# Designing a Minibinder Against an HTH MarR-Type Domain

The target is an HTH marR-type domain-containing protein from Pseudomonadota.

Target sequence: MTRLEIGVGSLKKAAAEFVKTAHALEKGATVRRREQLFFADMPTLLKTLTSERWRMVEHLKRNGPLSINALARQLGRNYKNVHGDVRRLMEIGLVERLEDGRIRVPYSSIIAELKMAA

Starting binder, a 90-residue minibinder: MSEKEKLLKEFVKKLEEFVKSKDPEEAAKKVAKLLTKIVKQLNIPAEVTVKIKGDYLEIELKKPDGSRIRLDILLKPPFVIKLSQELKEK

Predicted starting complex, target first:
């Protein structure tokens, strides 16, 4: 249903895109659902989205919604570590908690793009 | 410098001031007032909402047709910024 675009961008870049998009909508441009997540820099992105956390996101997309306990069992990982990873992923919006306490990834696809300016 | 670029610079500056503020609710009101002025100057027919929810500053423009754009700023590490937009309803 919704594609998430992950990248690197400053507050200034994000604010500029916000205003630009508002202008486009005022002029009647066709608007599709678009979700973007920006990290300040590549080191922060890599420290936050570790390989284990990416595997968790992928697993949850295929098999969710799941309880955190079920997720830990299916990944074969320590519950406390999985809980910590889930909390971080929820904080940045990659994972959401449902009313029944299970968690899921609310995006149909996730694209990560690094643009390196000259 | 274009009028749009000046307004954008003011918006960014106000957001940076918010991040440093000791009174986040008052700072959020100032962001809301500035953004309301900006949308009126740019003739954008949108309602402005600015609030703090959990660890996020949430900023939303909502048009009468149901279209909306959100800018959400996480106020603790890793300080991610989320930008969202939704289709017009028919």
């Amino acid at each position: 249903m919704t594609r998430l675009e992950i990248g690197v961008g400053s507050l200034k870049k994000a604010a500029a895109e916000f205003v630009k998009t508002a202008h486009a909508l005022e002029k009647g441009a066709t608007v599709r659902r678009r979700e973007q997540l920006f990290f300040a820099d590549m080191p922060t992105l890599l420290k936050t989205l570790t390989s284990e956390r990416w595997r968790m996101v992928e697993h949850l997309k295929r098999n969710g919604p799941l309880s955190i306990n079920a997720l830990a069992r299916q990944l074969g990982r320590n519950y406390k570590n999985v809980h910590g990873d889930v909390r971080r992923l929820m904080e940045i919006g990659l994972v959401e908690r449902l009313e029944d306490g299970r968690i899921r990834v609310p995006y149909s696809s996730i694209i990560a793009e690094l643009k390196m300016a000259a | 410098m274009s009028e749009k670029e000046k307004l954008l610079k003011e918006f960014v500056k106000k957001l940076e001031e918010f991040v440093k503020s000791k009174d986040p609710e008052e700072a959020a009101k100032k962001v809301a007032k500035l953004l309301t002025k900006i949308v009126k100057q740019l003739n954008i027919p949108a309602e402005v909402t600015v609030k703090i929810k959990g660890d996020y500053l949430e900023i939303e423009l909502k048009k009468p047709d149901g279209s909306r754009i959100r800018l959400d700023i996480l106020l603790k590490p890793p300080f991610v910024i989320k930008l969202s937009q939704e289709l017009k309803e028919k």

Structures and effects alike are computed: each effect comes from a structure prediction model's scoring of the interface, and none has been confirmed by experiment.

## Strand 2 and the Phe18 Surface

Predicted binding to the target after E16M/L61D is reduced, so the starting binder remains the working design. Leu61, in the binder's second strand, packs on the target's Phe18. Asp61 packs on the target's Ala22 instead and lies close to Glu26, which carries the same negative charge. That repulsion, together with the lost nonpolar contact, is a likely reason. Position 16, in the binder's first helix, makes only slight contact with the target's Leu11 before and after.

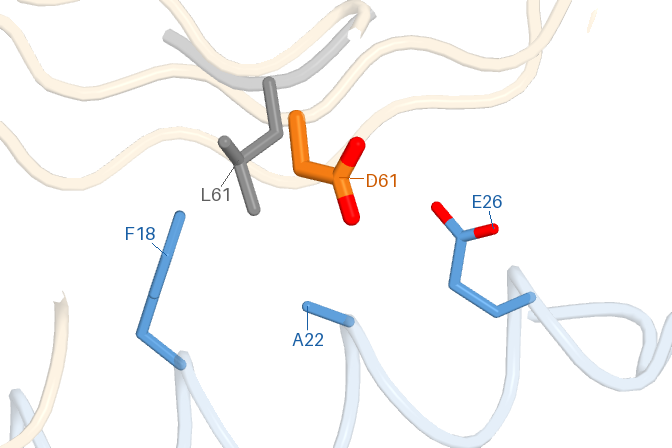
Close-up of L61D, with the old side chain in gray, the new one in orange, and the target's Phe18, Ala22 and Glu26 in blue. Here and below, any dashes link polar atoms that lie close in one sampled model; the text counts only contacts that most of the models share.

Incorporating L61F/L71G/Q85S is predicted to reduce affinity, and the working design is kept. Phe61 still packs on the target's Phe18 and adds Ala22. Leu71, in strand 3, packs on the target's Ala14 and Phe18, whereas Gly71 scarcely meets Phe18. Gln85, in strand 4, packs on the target's Thr21, Val31 and Arg34 and hydrogen-bonds to the backbone of Arg32; Ser85 keeps only the backbone pairing with Arg34. The likely cost is lost side-chain contact, since glycine has no side chain and serine a short one.

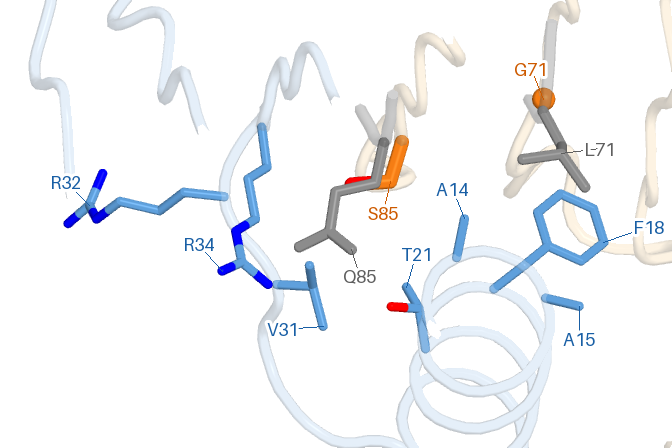
Close-up of L71G and Q85S, with the target's Ala14, Ala15, Phe18, Thr21, Val31, Arg32 and Arg34.

As a result of L15V/L61R/Q85R, affinity toward the target is predicted to be lost, and the working design does not change. Val15, in helix 1, still packs on the target's Leu11, as Leu15 does. Arg61 gives up Phe18 for Ala22 and a salt bridge with the target's Glu26. Arg85 gains a salt bridge with the target's Glu17, but it also sits near the like-charged Arg34 and loses the hydrogen bond to the backbone of Arg32. The new salt bridges apparently do not repay the lost packing on Phe18 and the crowding of positive charge.

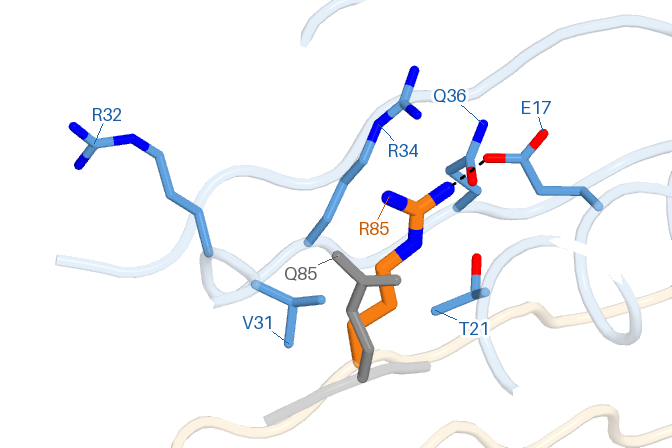
Close-up of Q85R, with the target's Glu17, Thr21, Val31, Arg32, Arg34 and Gln36.

## The End of Strand 4 and the Arginine-Rich Loop

The interaction made by the Q85V/L87Y variant is predicted to keep the strength of the working design, which is retained. Val85 still packs on the target's Thr21 and Val31 and pairs through its backbone with Arg34, but it cannot make glutamine's side-chain hydrogen bond to Arg32. Leu87, in the loop after strand 4, packs on the target's Val31 and Arg32. Tyr87 keeps Val31 and hydrogen-bonds to its backbone. One hydrogen bond may thus stand in for the other.

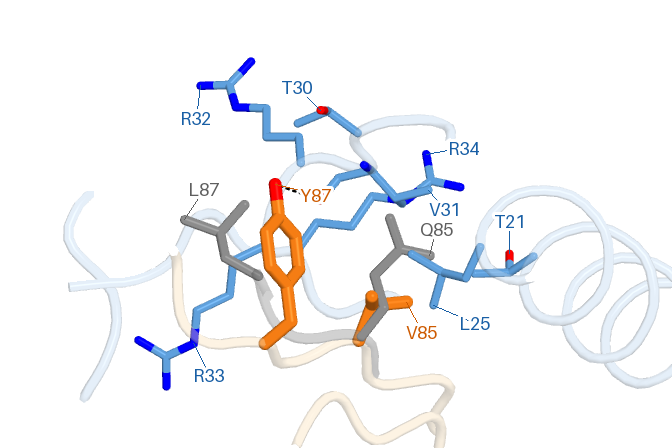
Close-up of Q85V and L87Y, with the target's Thr21, Leu25, Thr30, Val31, Arg32, Arg33 and Arg34.

On this prediction, K63L/I69M/L87H would make binding no different, and the mutations are not carried forward. Leu63, in strand 2, packs on the target's Leu25, as Lys63 does, and adds Glu26. Met69, in strand 3, keeps all of Ile69's partners: the target's Phe18, Thr21, Ala22 and Leu25. His87 has only faint contact with Thr30 and Val31. Methionine is nonpolar and flexible, which probably lets it replace isoleucine here.

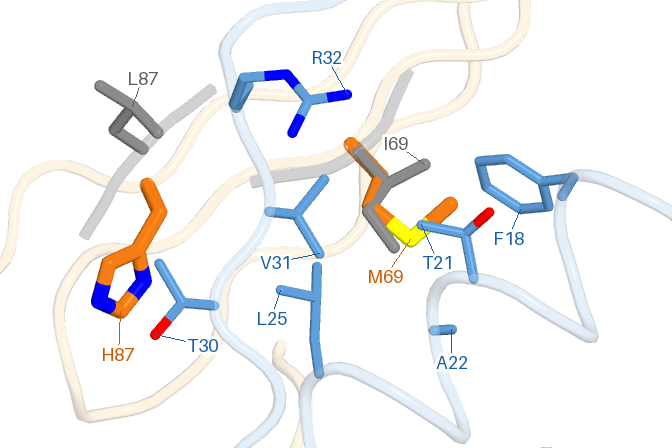
Close-up of I69M and L87H, with the target's Phe18, Thr21, Ala22, Leu25, Thr30, Val31 and Arg32.

Predicted binding to the target after R70F/L87P is improved, and both mutations enter the working design. Pro87 packs on the target's Val31 and Arg33, where Leu87 packed on Val31 and Arg32. Phe70, in strand 3, touches Phe18 as lightly as Arg70 did. Elsewhere, the binder's Leu83 gains the target's Phe38 and Ser67 gains Val31, while Lys4 loses His23 and Leu35 loses Phe18. These exchanges do not clearly explain the gain, and the two mutations are not separated.

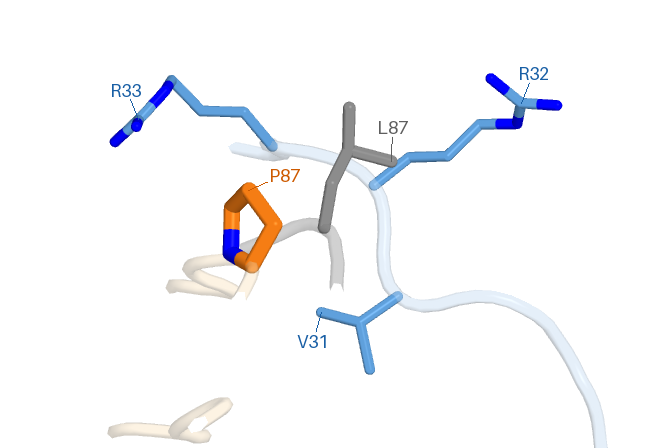
Close-up of L87P, with the target's Val31, Arg32 and Arg33.

## From the Glu91–Ile92 Edge Back to Helix 1

Incorporating Y56F/K63F/P78F is predicted to reduce affinity greatly, so the working design stands. Tyr56, in strand 2, hydrogen-bonds to the backbone of the target's Glu91; Phe56 can only pack there. Pro78, in a loop, packs on the target's Ile92, but Phe78 turns to Thr44 and Lys47. Phe63 packs on Ala22 and Leu25, without Lys63's hydrogen bond to the backbone of Leu25. The binder's Lys76 also stops packing on Glu91. A weakened hold on the Glu91–Ile92 edge is the likely cause.

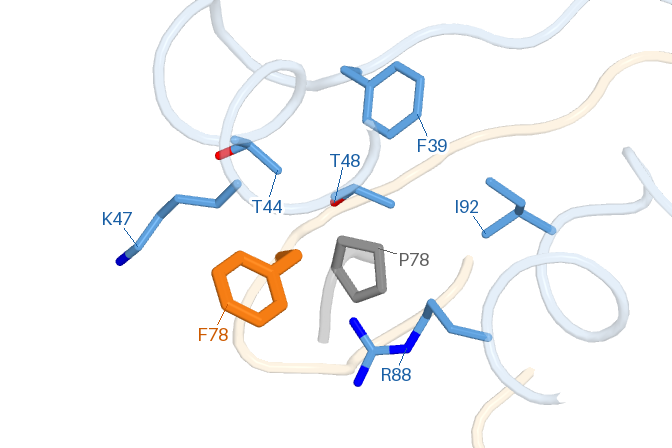
Close-up of P78F, with the target's Phe39, Thr44, Lys47, Thr48, Arg88 and Ile92.

As a result of F11M/L61G, much affinity toward the target is predicted to be lost, and neither mutation is kept. Phe11, in helix 1, packs on the target's Ala15, Phe18 and Val19; Met11 reaches only Ala15. Gly61 barely meets Phe18, where Leu61 packs. The binder's Ile69 also loses Thr21 and Leu25. Both mutations thin the nonpolar contact around Phe18, which probably accounts for the drop, though their shares are unknown.

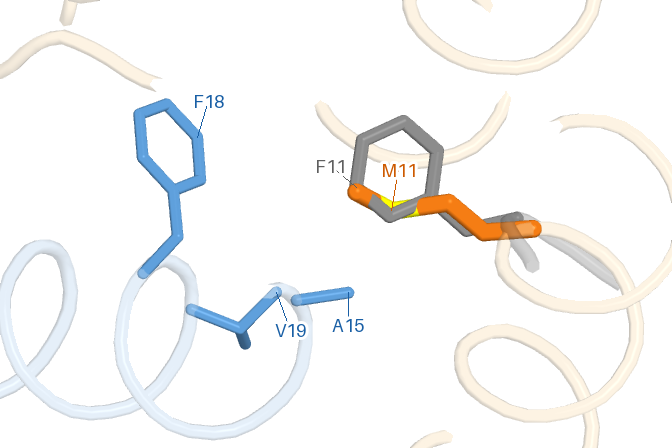
Close-up of F11M, with the target's Ala15, Phe18 and Val19.

## Strand 4 and Its Neighbours

The interaction made by the V80A/Q85I variant is predicted to lose strength against the working design, which is unchanged. Val80, in the loop before strand 4, packs on the target's Leu37, Phe39 and Ile92; the smaller Ala80 keeps only Phe39. Ile85 packs on Thr21, Val31 and Arg34 but lacks Gln85's hydrogen bond to the backbone of Arg32. The shorter side chain at 80 plausibly contributes by leaving nonpolar target surface uncovered.

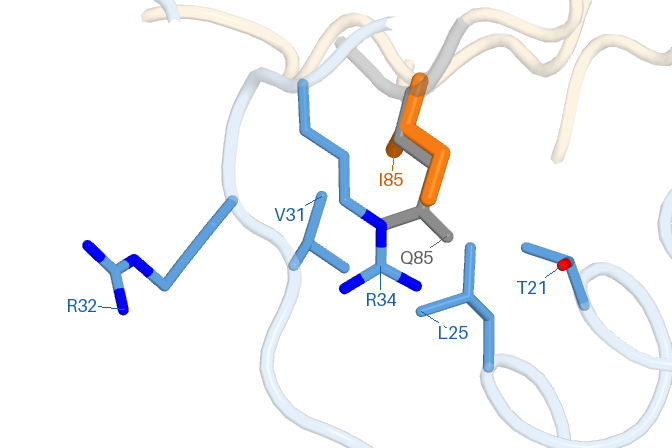
Close-up of Q85I, with the target's Thr21, Leu25, Val31, Arg32 and Arg34.

On this prediction, S67L/P78L/I81W would make binding much weaker, and the working design is kept. Ile81, in strand 4, packs on the target's Leu11 and Ala14. Trp81 gives up Leu11, packs on Lys13, Ala14 and Phe38, and hydrogen-bonds to the backbone of Gly9 and Ser10. Leu67 moves from Val31 to Leu25, and Leu78 loses Ile92. Farther off, Tyr56's hydrogen bond and Lys76's salt bridge, both to the target's Glu91, disappear. Tryptophan's new contacts seemingly do not offset these losses.

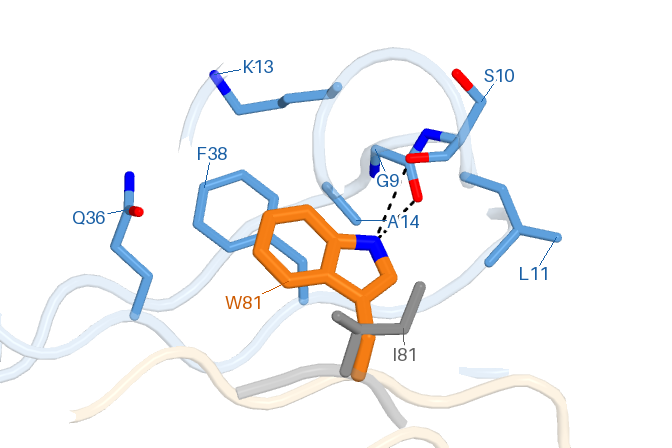
Close-up of I81W, with the target's Gly9, Ser10, Leu11, Lys13, Ala14, Gln36 and Phe38.

Predicted binding to the target after L8Y/I69W is reduced, and the working design stays as it is. Leu8, in helix 1, packs on the target's Ala15 and Ala16; Tyr8 packs on Val19 instead. Trp69 holds Thr21, Ala22 and Leu25 and gains Val31, but loses Phe18. The bulk of the two aromatic side chains may be what displaces the earlier contacts.

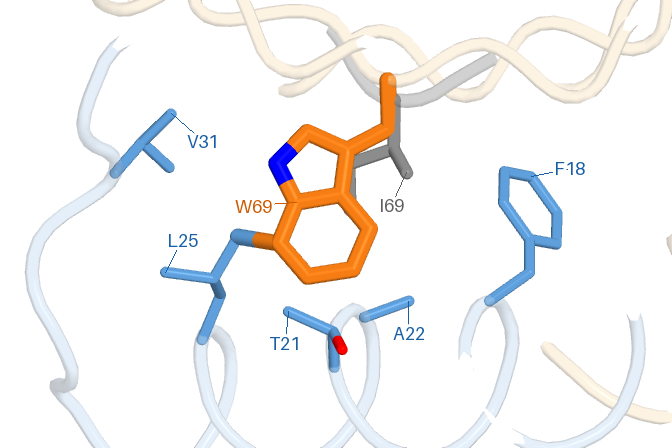
Close-up of I69W, with the target's Phe18, Thr21, Ala22, Leu25 and Val31.

Incorporating L8I/K82T/L83E is predicted to reduce affinity greatly, and none of the three is adopted. Leu83, in strand 4, packs on the target's Glu17, Phe18, Gln36 and Phe38. Glu83 lies near the like-charged Glu17, and the binder shifts on the target so that residue 83 pairs with Arg34 rather than Gln36, through both backbone and a salt bridge. Thr82 exchanges Leu37 for Glu35, while Ile8 keeps Leu8's contacts and adds Val19. A negative charge probably suits this largely nonpolar site, beside Glu17, poorly.

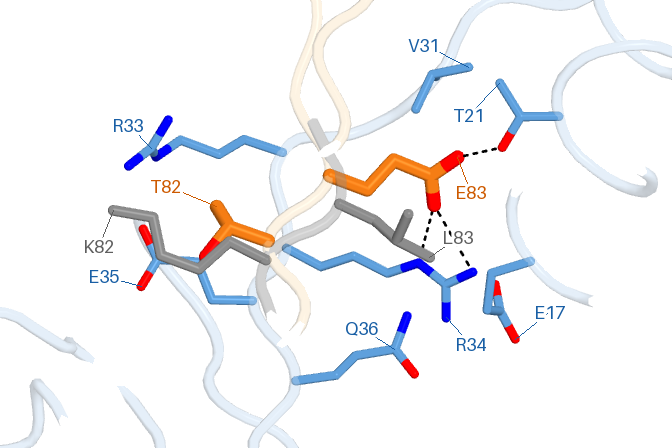
Close-up of K82T and L83E, with the old binder laid onto the new pose and the target's Glu17, Thr21, Val31, Arg33, Arg34, Glu35 and Gln36.

## Loops and the Charged Rim

As a result of K76M/P87K, much affinity toward the target is predicted to be lost, and the working design remains. The model no longer places the binder with confidence, so the new contacts cannot be read. Before the change, Lys76, in a loop, forms a salt bridge with the target's Glu91 while lying near the like-charged Arg87, and Pro87 packs on Val31 and Arg33. Lys87 would bring positive charge to an arginine-rich loop, a possible but unisolated cause.

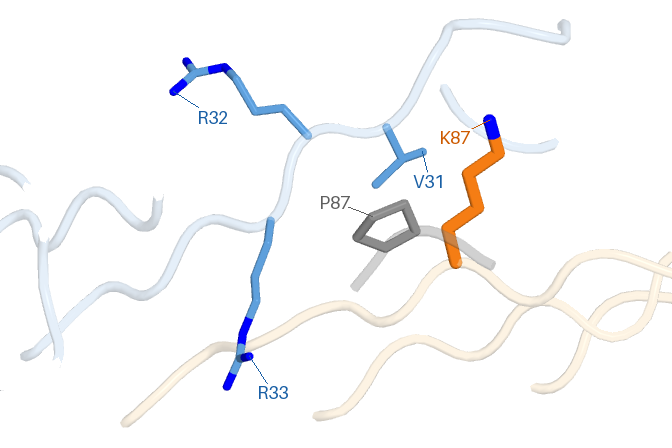
Close-up of P87K, with the target's Val31, Arg32 and Arg33.

The interaction made by the P45D/K63F/S84R variant is predicted to gain strength over the working design, and all three mutations are carried forward. Pro45, in a loop, packs on the target's Glu26; Asp45 hydrogen-bonds to it through its own backbone. Phe63 packs on Ala22 and Leu25, giving up Lys63's hydrogen bond to the backbone of Leu25. In strand 4, Ser84 hydrogen-bonds to the target's Glu35, while Arg84 packs on it. Arginine's positive charge may suit Glu35, but no design isolates any of the three.

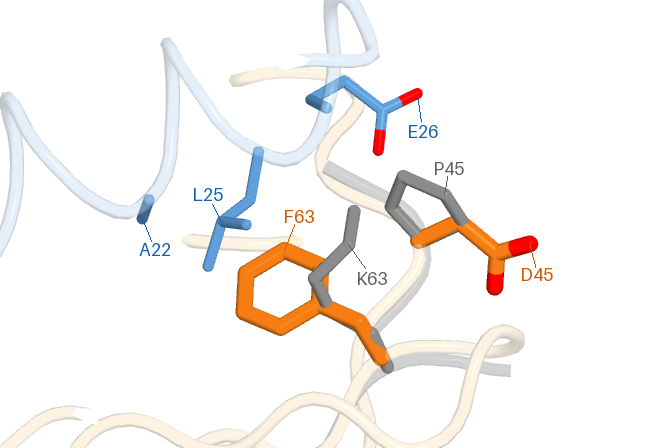
Close-up of P45D and K63F, with the target's Ala22, Leu25 and Glu26.

On this prediction, E16R/K76L would make binding no different, and the working design is retained. Arg16 only grazes the target's Leu11 and Lys12. Leu76 has no lasting contact with the target, so the salt bridge with Glu91 is gone. Yet Lys76 also sits near the target's Arg87, and relief from that like charge may balance the loss.

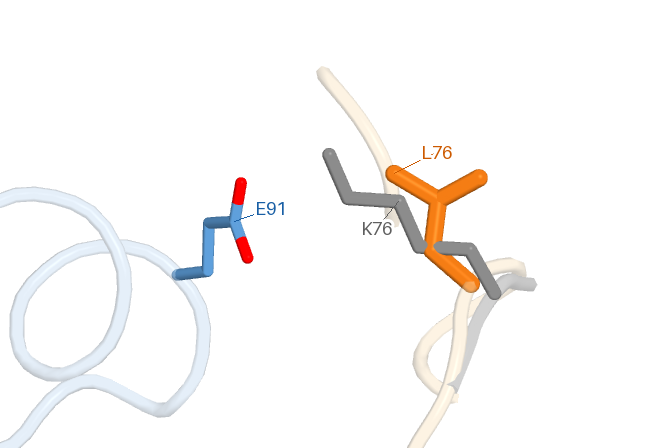
Close-up of K76L, with the target's Glu91.

## Strand 3, Helix 2 and the Strand 4 Ends

Predicted binding to the target after L35F/S67N/L74Q is reduced, and the working design is unchanged. Phe35, in helix 2, packs on the target's Phe18, which Leu35 scarcely reaches. Asn67, in strand 3, packs on Val31, and Gln74 touches Glu91 and Ile92 as lightly as Leu74 does. Gln85, itself unmutated, loses its hydrogen bond to the backbone of Arg32 and trades Val31 for Thr21. With contacts both gained and lost, the cause stays unclear.

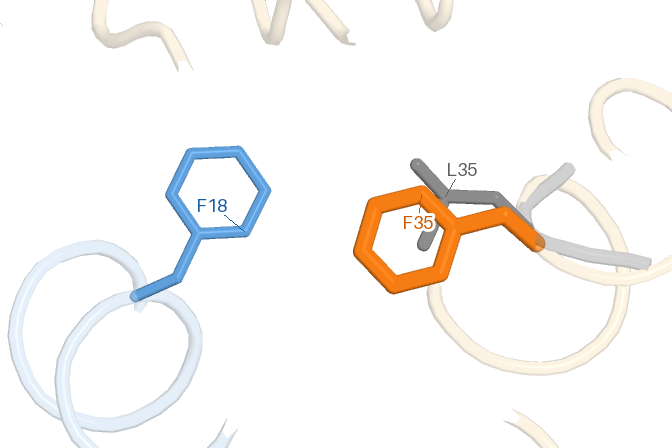
Close-up of L35F, with the target's Phe18.

Incorporating F70R/Q85E/P87L is predicted to reduce affinity, and the working design is kept. Two of these mutations restore the starting residues at 70 and 87. Arg70 still barely meets Phe18, and Leu87 packs on Val31 instead of Arg33. Glu85 forms a salt bridge with the target's Arg32 and keeps the hydrogen bond to its backbone, but loses both packing and backbone pairing with Arg34. The added charge attraction apparently does not make up for what is lost.

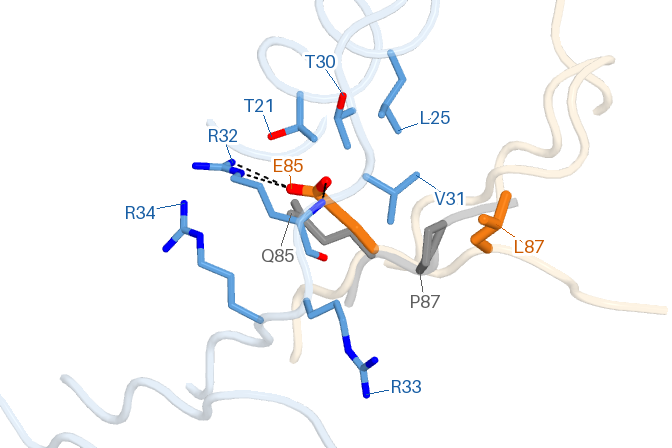
Close-up of Q85E and P87L, with the target's Thr21, Leu25, Thr30, Val31, Arg32, Arg33 and Arg34.

As a result of S67I/L71I/V80G, affinity toward the target is predicted to be lost, and the working design stays in place. Ile71 packs on the target's Phe18, as Leu71 does, and adds Ala14 and Ala15. Ile67 packs on Leu25, which Ser67 barely touches. Gly80, however, only brushes Phe38 and Phe39, while Val80 packs on Leu37, Phe39 and Ile92. Glycine's missing side chain is the likeliest weakness.

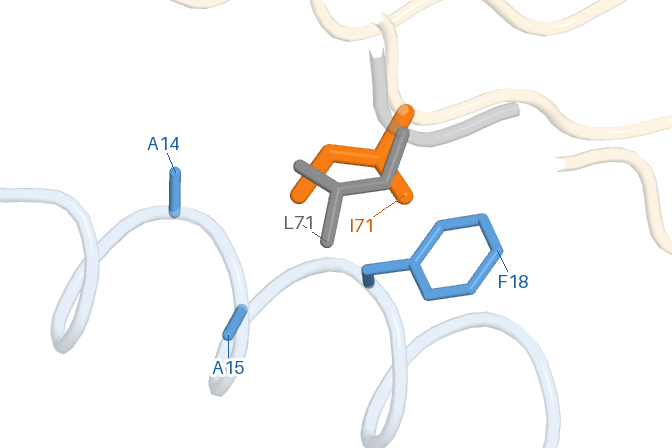
Close-up of L71I, with the target's Ala14, Ala15 and Phe18.

The best design overall is therefore the one that introduced P45D/K63F/S84R on top of R70F/L87P. It is predicted to bind better than the starting binder, from which it differs at those five positions.

Final binder sequence: MSEKEKLLKEFVKKLEEFVKSKDPEEAAKKVAKLLTKIVKQLNIDAEVTVKIKGDYLEIELKFPDGSRIFLDILLKPPFVIKLRQEPKEK

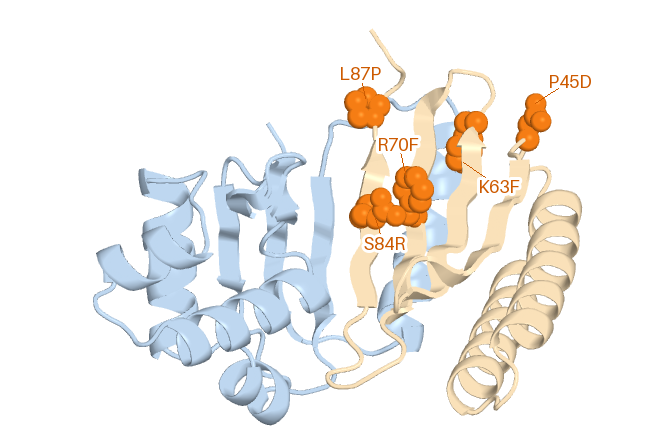
The whole final complex, with the target in pale blue, the binder in pale orange, and the side chains that differ from the start as orange spheres.

## What This Target Wants from a Binder

The predictions favor a nonpolar core against the target's Phe18 and its helix neighbours. Leu61 is the clearest case: Asp, Phe, Arg and Gly all appear in weaker designs, though always with other mutations. Leu83 and Phe11 serve the same surface, and acid at 83 or methionine at 11 accompanies a large loss. At 69, Ile or Met appears suitable, whereas Trp came with a loss. Leu71 is best kept, with Gly looking less suitable than Ile.

At the other edge, Val80 should stay large enough to cover Leu37, Phe39 and Ile92; both Ala and Gly came with losses. Tyr56 and Pro78 look worth keeping for Glu91 and Ile92. The salt bridge from Lys76 seems dispensable, since K76L left the prediction unchanged.

Near the target's arginines, Gln85 is a sound choice. Val was tolerated alongside L87Y, while Ser, Arg, Ile and Glu occurred only in weaker designs. At 87, Pro is favored, Tyr and His were tolerated in the starting background, and Lys is best avoided.

Asp45, Phe63 and Arg84 are favored as a set, with their separate shares unknown. Phe63 also appeared in a much weaker design, alongside changes at 56 and 78, so its value may depend on its companions. Above all, the predictions advise against trading nonpolar packing for a new salt bridge: at 61, 83 and 85, designs that gained one still came out weaker.